# Side-chain substitutions in a nanobody designed against an actinomycete monooxygenase

The starting design is a 116-residue nanobody (VHH) that cannot be placed reliably on its target, an antibiotic biosynthesis monooxygenase from an Actinomycetes bacterium. All structures and binding changes described here are computational predictions, and none has been confirmed by measurement.

Target sequence: MIVISGRMRFDPAHRDHALAEIAPVVAATATEEGNVHYRYYADLEDPNVLLLFEEWRDDEALQAHFAQPYVLSFLEQLPTLGMVEASVHRYDVSTKSLMG

Starting design: QVQLQESGGGLVQAGGSLRLSCVASGRDLSRFVDVWFRQAPGKERKFVAAIYEKVTNYAESVKGRFTISRDNAKNTVHLQMNSLKPEDTAVYYCHSLLYFSFEAYWGKGTQVTVSS

Predicted structure:
């Protein structure tokens, strides 16, 4: 299993437009066979900070996501959507266990 | 500093083949998504093919005729175009981008002309 954890800051003037462009990407990603989880969340202390959490079945599933035209189009838009900071990490997960 | 340079375009008869190359300099792009786009005169730029690691994706109009591949040792991406049609006539652009980064690069394009 692959986990992607991202933290992105958006210019307040563009935040609502960014959310509107993110929504169809979330919907489309949910239809990908190897996607387990894909959601954006707002930071509780700063609504201009969005957190992205992704779970992918395996590396091939994640690679297929990166090759999607709608994903590529979205990634090219990010600077014009007011994204001013980004930090994204990949985790290769050996075990996932339910604790609650 | 970072440059993408396309080559291999030209004039070809319908049914023929061409091989496009895109050489990156100034940065190792092995971890980038590599994409080919094309733009016919007066039309929007359209997706052709993408490669990331071992996975490829193609526009429906080129599937089965075009093959994208990558040579990481040479920092080069190729587009093998077979069974060319007049509808494939366009300027072909290579594009490389890193996921959730401000790093994205475009080539200047190479003309492909397919005569009937």
């Amino acid at each position: 299993m692959i986990v992607i954890s991202g933290r992105m800051r958006f210019d307040p003037a563009h935040r609502d437009h960014a959310l509107a462009e993110i929504a169809p990407v979330v919907a489309a990603t949910a239809t990908e066979e190897g996607n387990v989880h894909y959601r954006y969340y707002a930071d509780l202390e700063d609504p201009n900070v969005l957190l992205l959490f992704e779970e992918w079945r395996d590396d091939e599933a994640l690679q297929a996501h990166f090759a999607q035209p709608y994903v590529l189009s979205f990634l090219e838009q990010l600077p014009t959507l007011g994204m001013v900071e980004a930090s994204v990490h990949r985790y290769d997960v050996s075990t996932k266990s339910l604790m609650g | 500093q970072v440059q993408l340079q396309e080559s291999g375009g030209g004039l070809v008869q319908a049914g023929g083949s061409l091989r496009l190359s895109c050489v990156a300099s100034g940065r190792d792009l092995s971890r980038f998504v590599d994409v080919w786009f094309r733009q016919a005169p007066g039309k929007e730029r359209k997706f052709v093919a993408a490669i990331y690691e071992k996975v490829t994706n193609y526009a429906e109009s080129v599937k089965g005729r075009f093959t994208i591949s990558r040579d990481n040792a040479k920092n080069t991406v190729h587009l093998q175009m077979n069974s060319l049609k007049p509808e494939d006539t366009a300027v072909y652009y290579c594009h490389s981008l890193l996921y959730f980064s401000f790093e994205a690069y475009w080539g200047k394009g190479t003309q492909v002309t397919v005569s009937s």

Numbering runs sequentially along each chain rather than following an antibody scheme. All substitutions are in the binder, and each variant is compared with the parent sequence, the best design at that point.

## 1. p.Tyr99Trp/p.Phe102Ile

Tyr99 and Phe102 lie in CDR3 and have no assignable partners. This variant's predicted affinity is lower than that of the parent sequence. Its placement is also uncertain, so contacts cannot explain the loss.

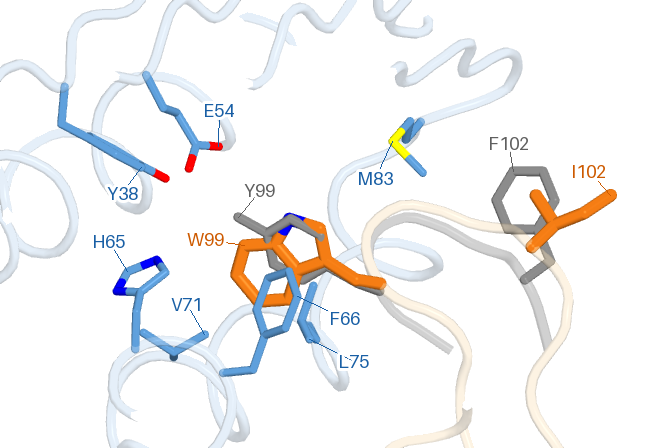
The p.Tyr99Trp/p.Phe102Ile sites, with old side chains gray, new ones orange and target residues, including Phe66, Leu75 and Met83, blue. Only one of the repeated predictions is pictured each time, with dashes for its possible hydrogen bonds; the discussion ignores those that don't recur across predictions.

## 2. p.Asn57Phe

Asn57 in CDR2, likewise without defined contacts, exchanges its amide for an aromatic ring. The substitution is a predicted setback for binding. No reliable arrangement emerges, leaving the cause open.

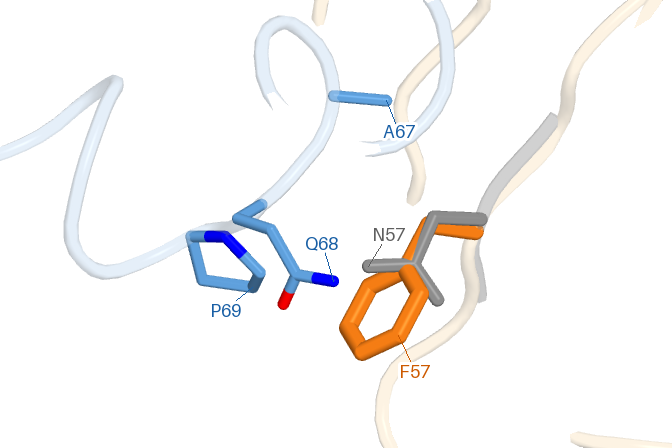
The p.Asn57Phe site with target Ala67, Gln68 and Pro69.

## 3. p.Tyr99Ile

Tyr99, in the still unplaced CDR3, becomes a smaller, branched aliphatic residue. In modelled binding, this makes the binder far superior, and it becomes the parent sequence. The complex now has a defined arrangement, with Ile99 against target Phe66. A compact hydrophobic residue probably fits where tyrosine or tryptophan is too bulky.

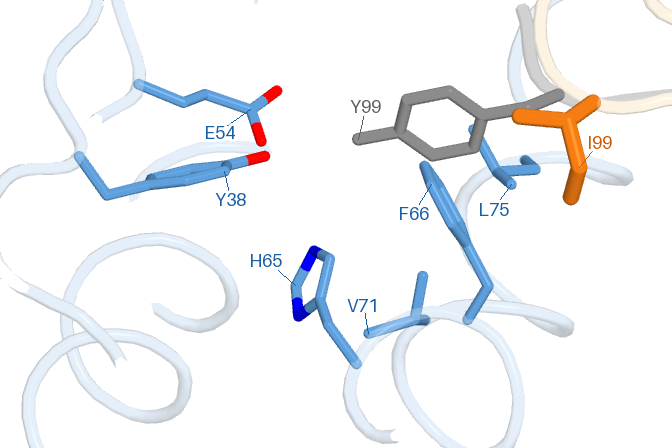
The p.Tyr99Ile site with target residues including Phe66, Val71 and Leu75.

## 4. p.Ala50Gly

Ala50 in CDR2 rests against target Ala67, and glycine removes its methyl group. The prediction flags a large affinity loss. The binder no longer sits in a dependable position, perhaps because the methyl fills a small space or because glycine loosens the backbone.

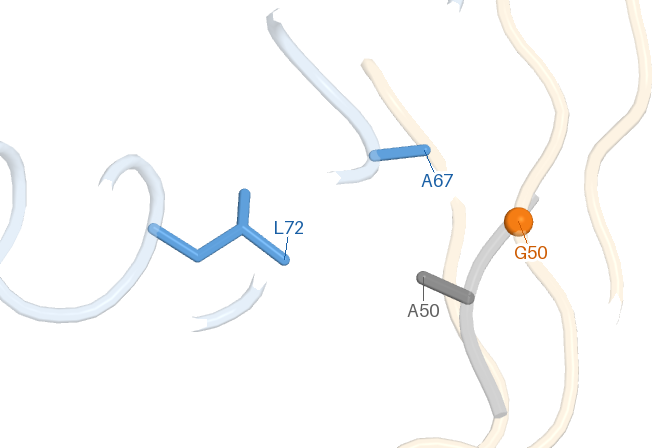
The p.Ala50Gly site with target Ala67 and Leu72.

## 5. p.Ala104Phe

Ala104 in CDR3 only grazes target Glu76. Set against the parent sequence, the phenylalanine variant shows superior computed binding and is carried forward. The ring lies against target Leu75 and Glu76, while binder Leu97 loses contact with Leu75. Broader coverage of this helix plausibly outweighs that loss.

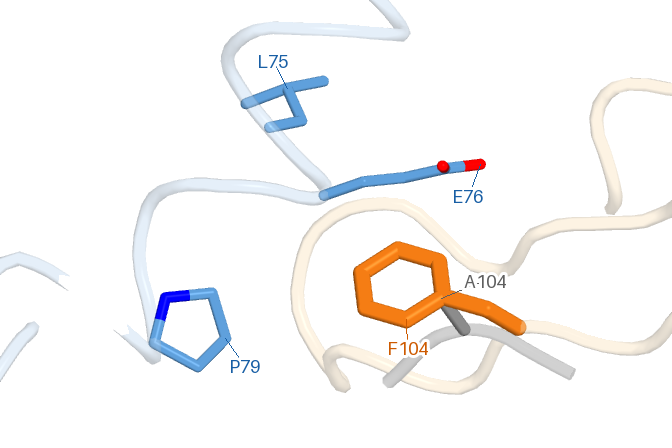
The p.Ala104Phe site with target Leu75, Glu76 and Pro79.

## 6. p.Tyr52Pro/p.Glu53Ile/p.Phe104Gly

In CDR2, Tyr52 contacts target Gln63 and Phe66, and Glu53 hydrogen-bonds to Gln63; in CDR3, Phe104 covers target Leu75 and Glu76. Predicted affinity is far lower than that of the parent sequence. The placement becomes uncertain. Removing the ring at 104 probably contributes, although the three effects cannot be separated.

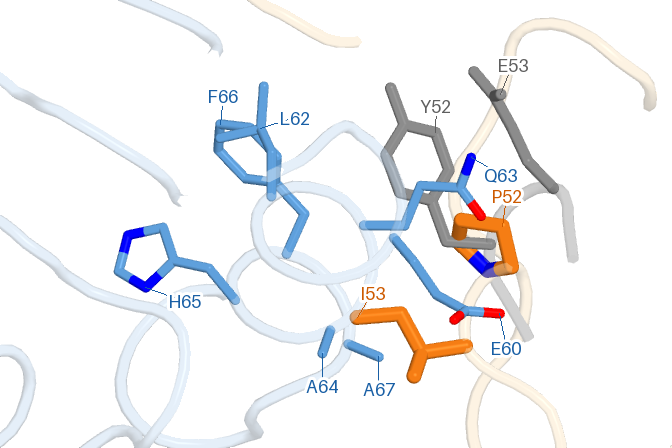
The p.Tyr52Pro/p.Glu53Ile sites, laid onto the earlier design's pose, with target residues including Gln63 and Phe66.

## 7. p.Glu53Gly

Glu53 bonds to target Gln63 but also lies near the similarly charged target Asp59. Introduced here, glycine is predicted to be roughly neutral for binding, and the parent sequence stays. Gly53 merely brushes Gln63. Relief of charge repulsion may offset the lost hydrogen bond.

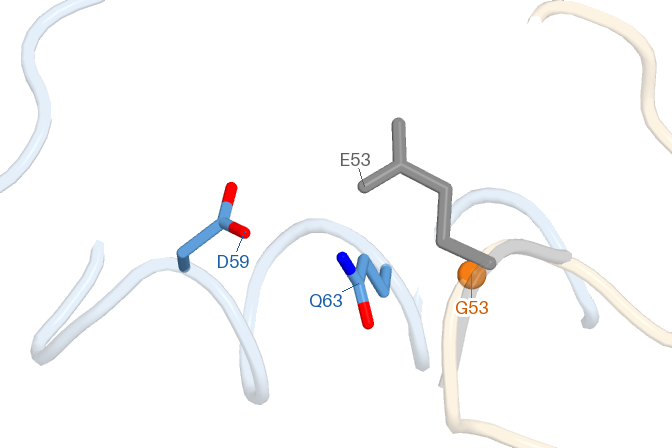
The p.Glu53Gly site with target Asp59 and Gln63.

## 8. p.Val35Phe/p.Val55His

Val35 in CDR1 lightly touches target Leu72, and Val55 in CDR2 sits against target Gln63 and Ala64. Enlarging both is expected to make binding far inferior. The variant has no settled position, which suggests crowding at one or both sites.

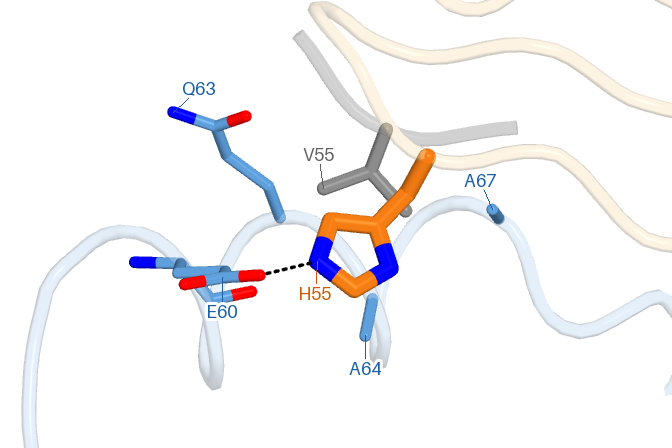
The p.Val55His site with target Glu60, Gln63, Ala64 and Ala67.

## 9. p.Glu53Gln/p.His95Asn/p.Phe104Arg

Glu53 hydrogen-bonds to target Gln63, His95 in CDR3 to target Glu76, and Phe104 spans target Leu75 and Glu76. The calculation signals a large affinity loss. Gln53 keeps its bond and Arg104 forms a salt bridge with Glu76, but Asn95 has no stable partner. Binder Leu97 shifts from target Leu72 to Leu75, which Ile99 and Arg104 no longer reach. The new charge pair apparently cannot repay the lost hydrogen bond and nonpolar contacts.

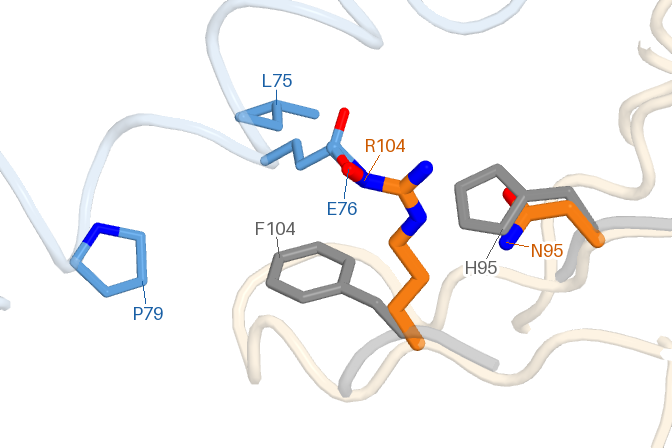
The p.His95Asn/p.Phe104Arg sites with target Leu75, Glu76 and Pro79.

## 10. p.Phe104His

Phe104, lying on target Leu75 and Glu76, becomes a smaller, more polar ring. Against the parent sequence, modelled binding is far inferior. His104 retains both partners, and binder Val35 and Leu97 gain contacts with target Leu72 and Leu75, so contacts alone do not explain the result. The site may prefer a more hydrophobic ring.

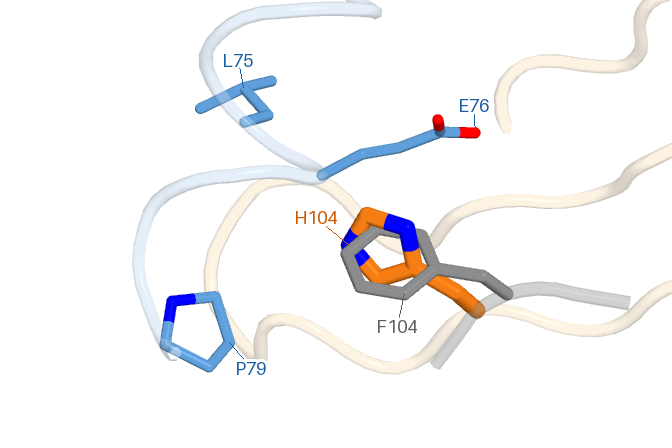
The p.Phe104His site with target Leu75, Glu76 and Pro79.

## 11. p.Tyr52Ala/p.Phe100Ile/p.Phe102Ile

Three aromatic residues are replaced: Tyr52 touches target Gln63 and Phe66, Phe100 in CDR3 touches target Phe66 and Val88, and Phe102 touches target Leu78, Pro79 and Met83. The variant's predicted affinity is lower. Ala52 keeps only Gln63, Ile100 makes no consistent contact, and Ile102 meets target Leu75 instead, amid other contact shifts. The shorter CDR3 side chains probably fall short of their hydrophobic partners, though no substitution is isolated.

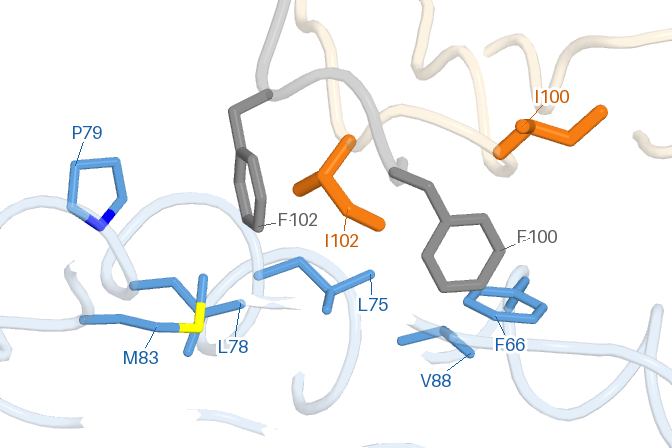
The p.Phe100Ile/p.Phe102Ile sites with target residues including Phe66, Leu78, Met83 and Val88.

## 12. p.Tyr52Leu/p.Glu53Arg/p.Phe102Tyr

Tyr52 and Glu53 both engage target Gln63, while Phe102 occupies the target's Leu78, Pro79 and Met83 patch. Together these substitutions are a major predicted setback for binding. No trustworthy placement remains. A hydroxyl may suit that nonpolar patch poorly, but the CDR2 changes could equally be responsible.

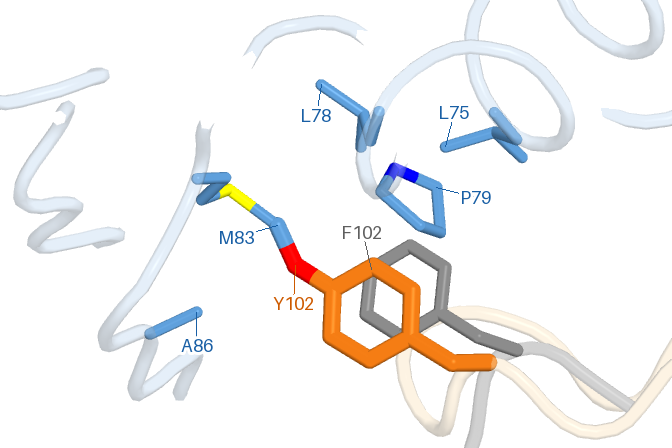
The p.Phe102Tyr site with target residues including Leu78, Pro79 and Met83.

## 13. p.Asn57Tyr

Asn57 touches target Ala67 and hydrogen-bonds to its backbone. In computed binding, tyrosine leaves the binder far inferior to the parent sequence. Tyr57 lies against target Ala67 and Pro69, and binder Phe104 reaches target Pro79, but the hydrogen bond disappears. The short amide seems more valuable than added surface, consistent with the earlier result for phenylalanine here.

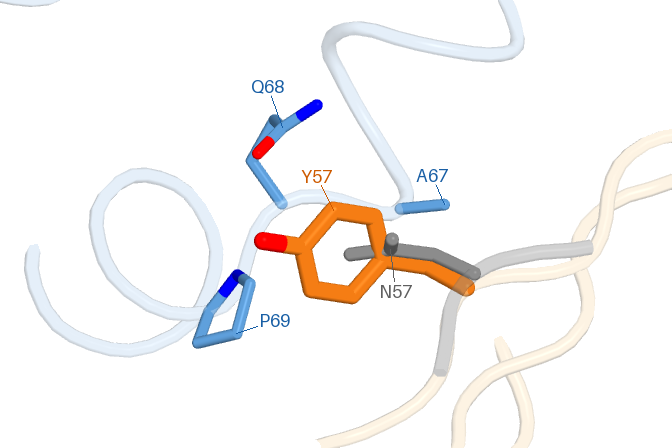
The p.Asn57Tyr site with target Ala67, Gln68 and Pro69.

## 14. p.Phe104Leu

Leucine replaces the Phe104 ring that covers target Leu75 and Glu76. The prediction points to an affinity loss. Leu104 touches only Glu76, and binder Leu97 picks up Leu75. The penalty is smaller than with histidine, suggesting that hydrophobicity matters and that phenylalanine adds useful reach.

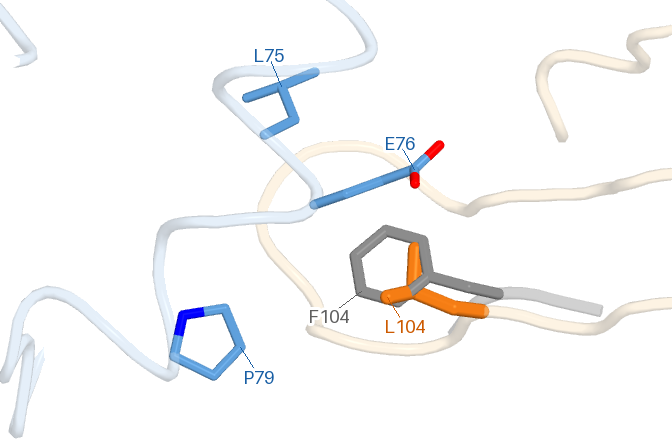
The p.Phe104Leu site with target Leu75, Glu76 and Pro79.

## 15. p.Tyr52Ser/p.Leu97Phe/p.Phe102Leu

Tyr52 meets target Gln63 and Phe66, Leu97 in CDR3 meets target Leu72 and Glu76, and Phe102 meets target Leu78, Pro79 and Met83. Compared with the parent sequence, predicted binding proves far inferior. The binder cannot be positioned with confidence. Crowding at 97 or lost reach at 102 is plausible, but neither is tested alone.

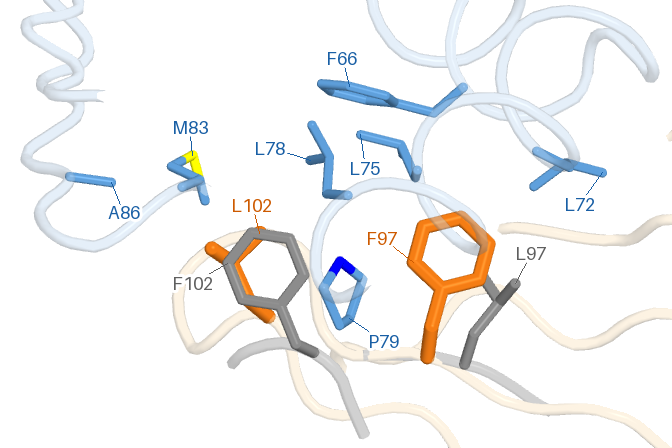
The p.Leu97Phe/p.Phe102Leu sites with target residues including Leu72, Leu75, Leu78 and Met83.

## 16. p.Val55Tyr

Val55 rests on the helix carrying target Gln63 and Ala64. With tyrosine here, modelled affinity is lower. Tyr55 keeps those partners and adds target Ala67 and a backbone hydrogen bond with Gln63, while binder Leu97 and Phe104 also gain contacts. These gains do not account for the loss; the bulk may carry a cost of its own.

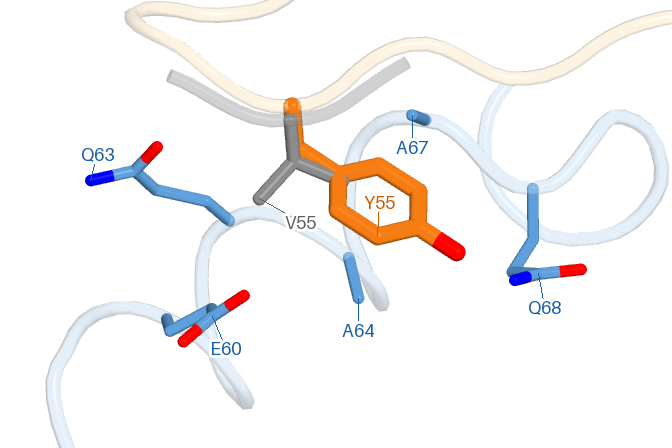
The p.Val55Tyr site with target residues including Gln63, Ala64 and Ala67.

## 17. p.Ala50Leu/p.Glu53Gln/p.Phe104Arg

Ala50 adjoins target Ala67, Glu53 bonds to target Gln63, and Phe104 covers target Leu75 and Glu76. The combination is predicted to be a large setback for binding. Leu50 and Gln53 keep those partners, though without the hydrogen bond. Arg104 pairs with Glu76, bonds to the Leu75 backbone and touches target Pro79; among other shifts, binder Phe102 loses target Leu78. Arginine again seems a poor replacement for the ring, although bulk at 50 may contribute.

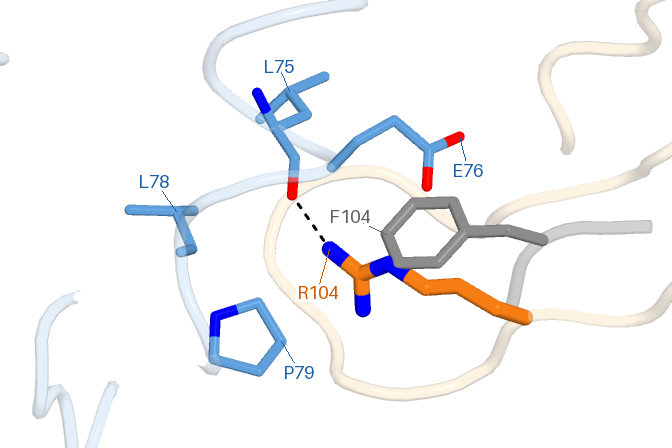
The p.Phe104Arg site with target Leu75, Glu76, Leu78 and Pro79.

## 18. p.Tyr52Ser/p.Ile99Pro

Tyr52 contacts target Gln63 and Phe66, and Ile99 contacts target Phe66 and Leu75. The pair makes the binder superior in predicted binding, and both substitutions enter the parent sequence. Ser52 hydrogen-bonds to Gln63, and Pro99 keeps both partners. Binder Phe100 gains target Leu52 and Leu75, and binder Val35 settles against target Leu72. Binder Glu53 is no longer near target Asp59, although binder Lys54 loses a backbone hydrogen bond with Gln63. Serine may allow closer seating and proline may stiffen CDR3, but neither can be credited alone.

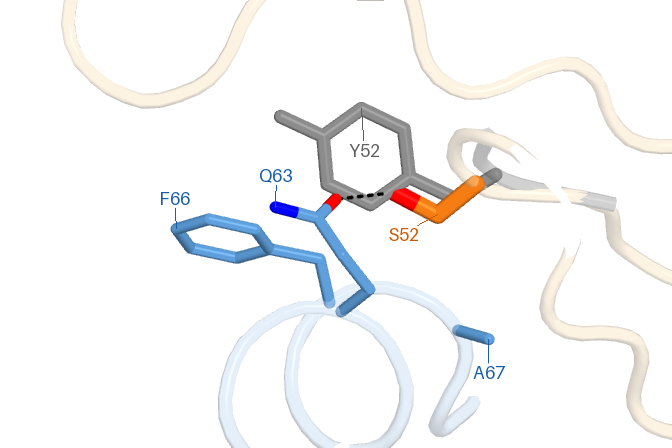
The p.Tyr52Ser site with target Gln63, Phe66 and Ala67.

## 19. p.Phe32Leu/p.Glu53Gly/p.Phe100Tyr

Phe32 in CDR1 has no lasting target contact, Glu53 touches target Gln63, and Phe100 sits among target Leu52, Phe66, Leu75 and Val88. The prediction flags an affinity gain, and all three substitutions are kept. Tyr100 retains those neighbours, adds target Ile4 and hydrogen-bonds to target Glu54. Leu32 remains disengaged, Gly53 skims Gln63, and binder Val33 gains Phe66. The hydroxyl offers the likeliest explanation, since p.Glu53Gly alone is about neutral in an earlier background, but its effect is not isolated.

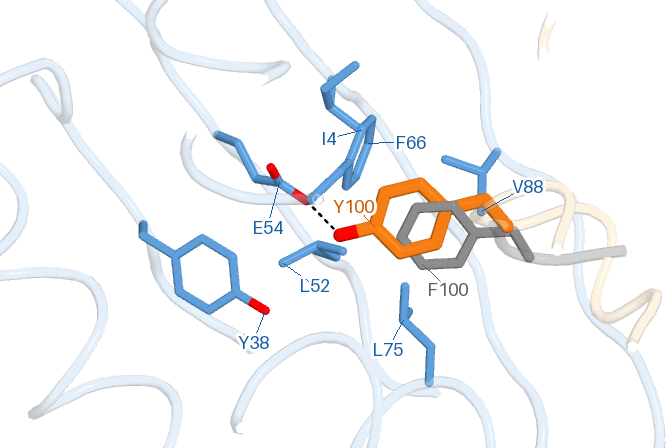
The p.Phe100Tyr site with target residues including Ile4, Leu52, Glu54 and Phe66.

## The resulting design and the target's preferences

The best design carries p.Phe32Leu/p.Tyr52Ser/p.Glu53Gly/p.Tyr99Pro/p.Phe100Tyr/p.Ala104Phe. It is predicted to bind far better than the starting design, through a confidently modelled interface.

Final design: QVQLQESGGGLVQAGGSLRLSCVASGRDLSRLVDVWFRQAPGKERKFVAAISGKVTNYAESVKGRFTISRDNAKNTVHLQMNSLKPEDTAVYYCHSLLPYSFEFYWGKGTQVTVSS

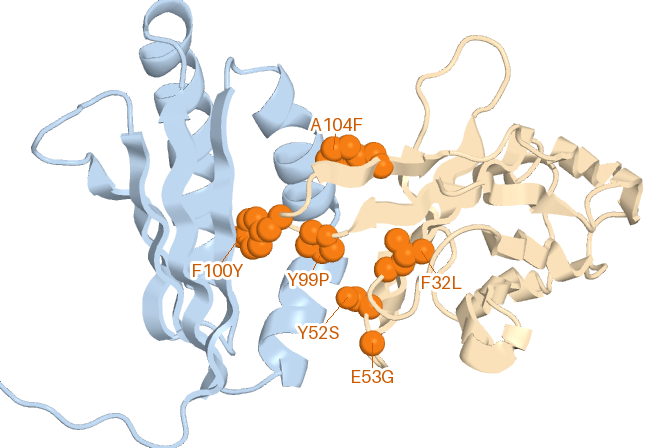
The whole final complex, with the target pale blue, the binder pale orange and side chains that differ from the start as orange spheres.

The predictions favor a largely hydrophobic CDR3 covering the surface around target Phe66 and Leu75. Binder position 99 is best served by a compact residue, isoleucine or, alongside Ser52, proline. Aromatic residues extend that coverage: Tyr100 reaches the target's strands and its Glu54, Phe102 meets target Leu78, Pro79, Met83 and Ala86, and Phe104 lies over target Leu75 and Glu76. Binder Val33, Val35 and Leu97 add nonpolar contacts, as does framework Phe47 at target Pro69.

Around this core, the predictions favor modest side chains and well-placed hydrogen bonds. Binder Ala50 and Val55 fit against the helix bearing target Ala64 and Ala67, while Ser52 bonds to target Gln63, Asn57 to the Ala67 backbone and His95 to target Glu76. The side chain at binder position 53 appears dispensable.

Single substitutions in the binder argue against glycine at 50, tyrosine at 55 or 99, aromatic rings at 57, and alanine, histidine or leucine at 104. Combined variants also caution, less specifically, against replacing Phe102 or placing arginine at 104. Added contacts, even a salt bridge, do not reliably improve predicted binding, particularly when they displace a fitted hydrophobic ring or a hydrogen bond.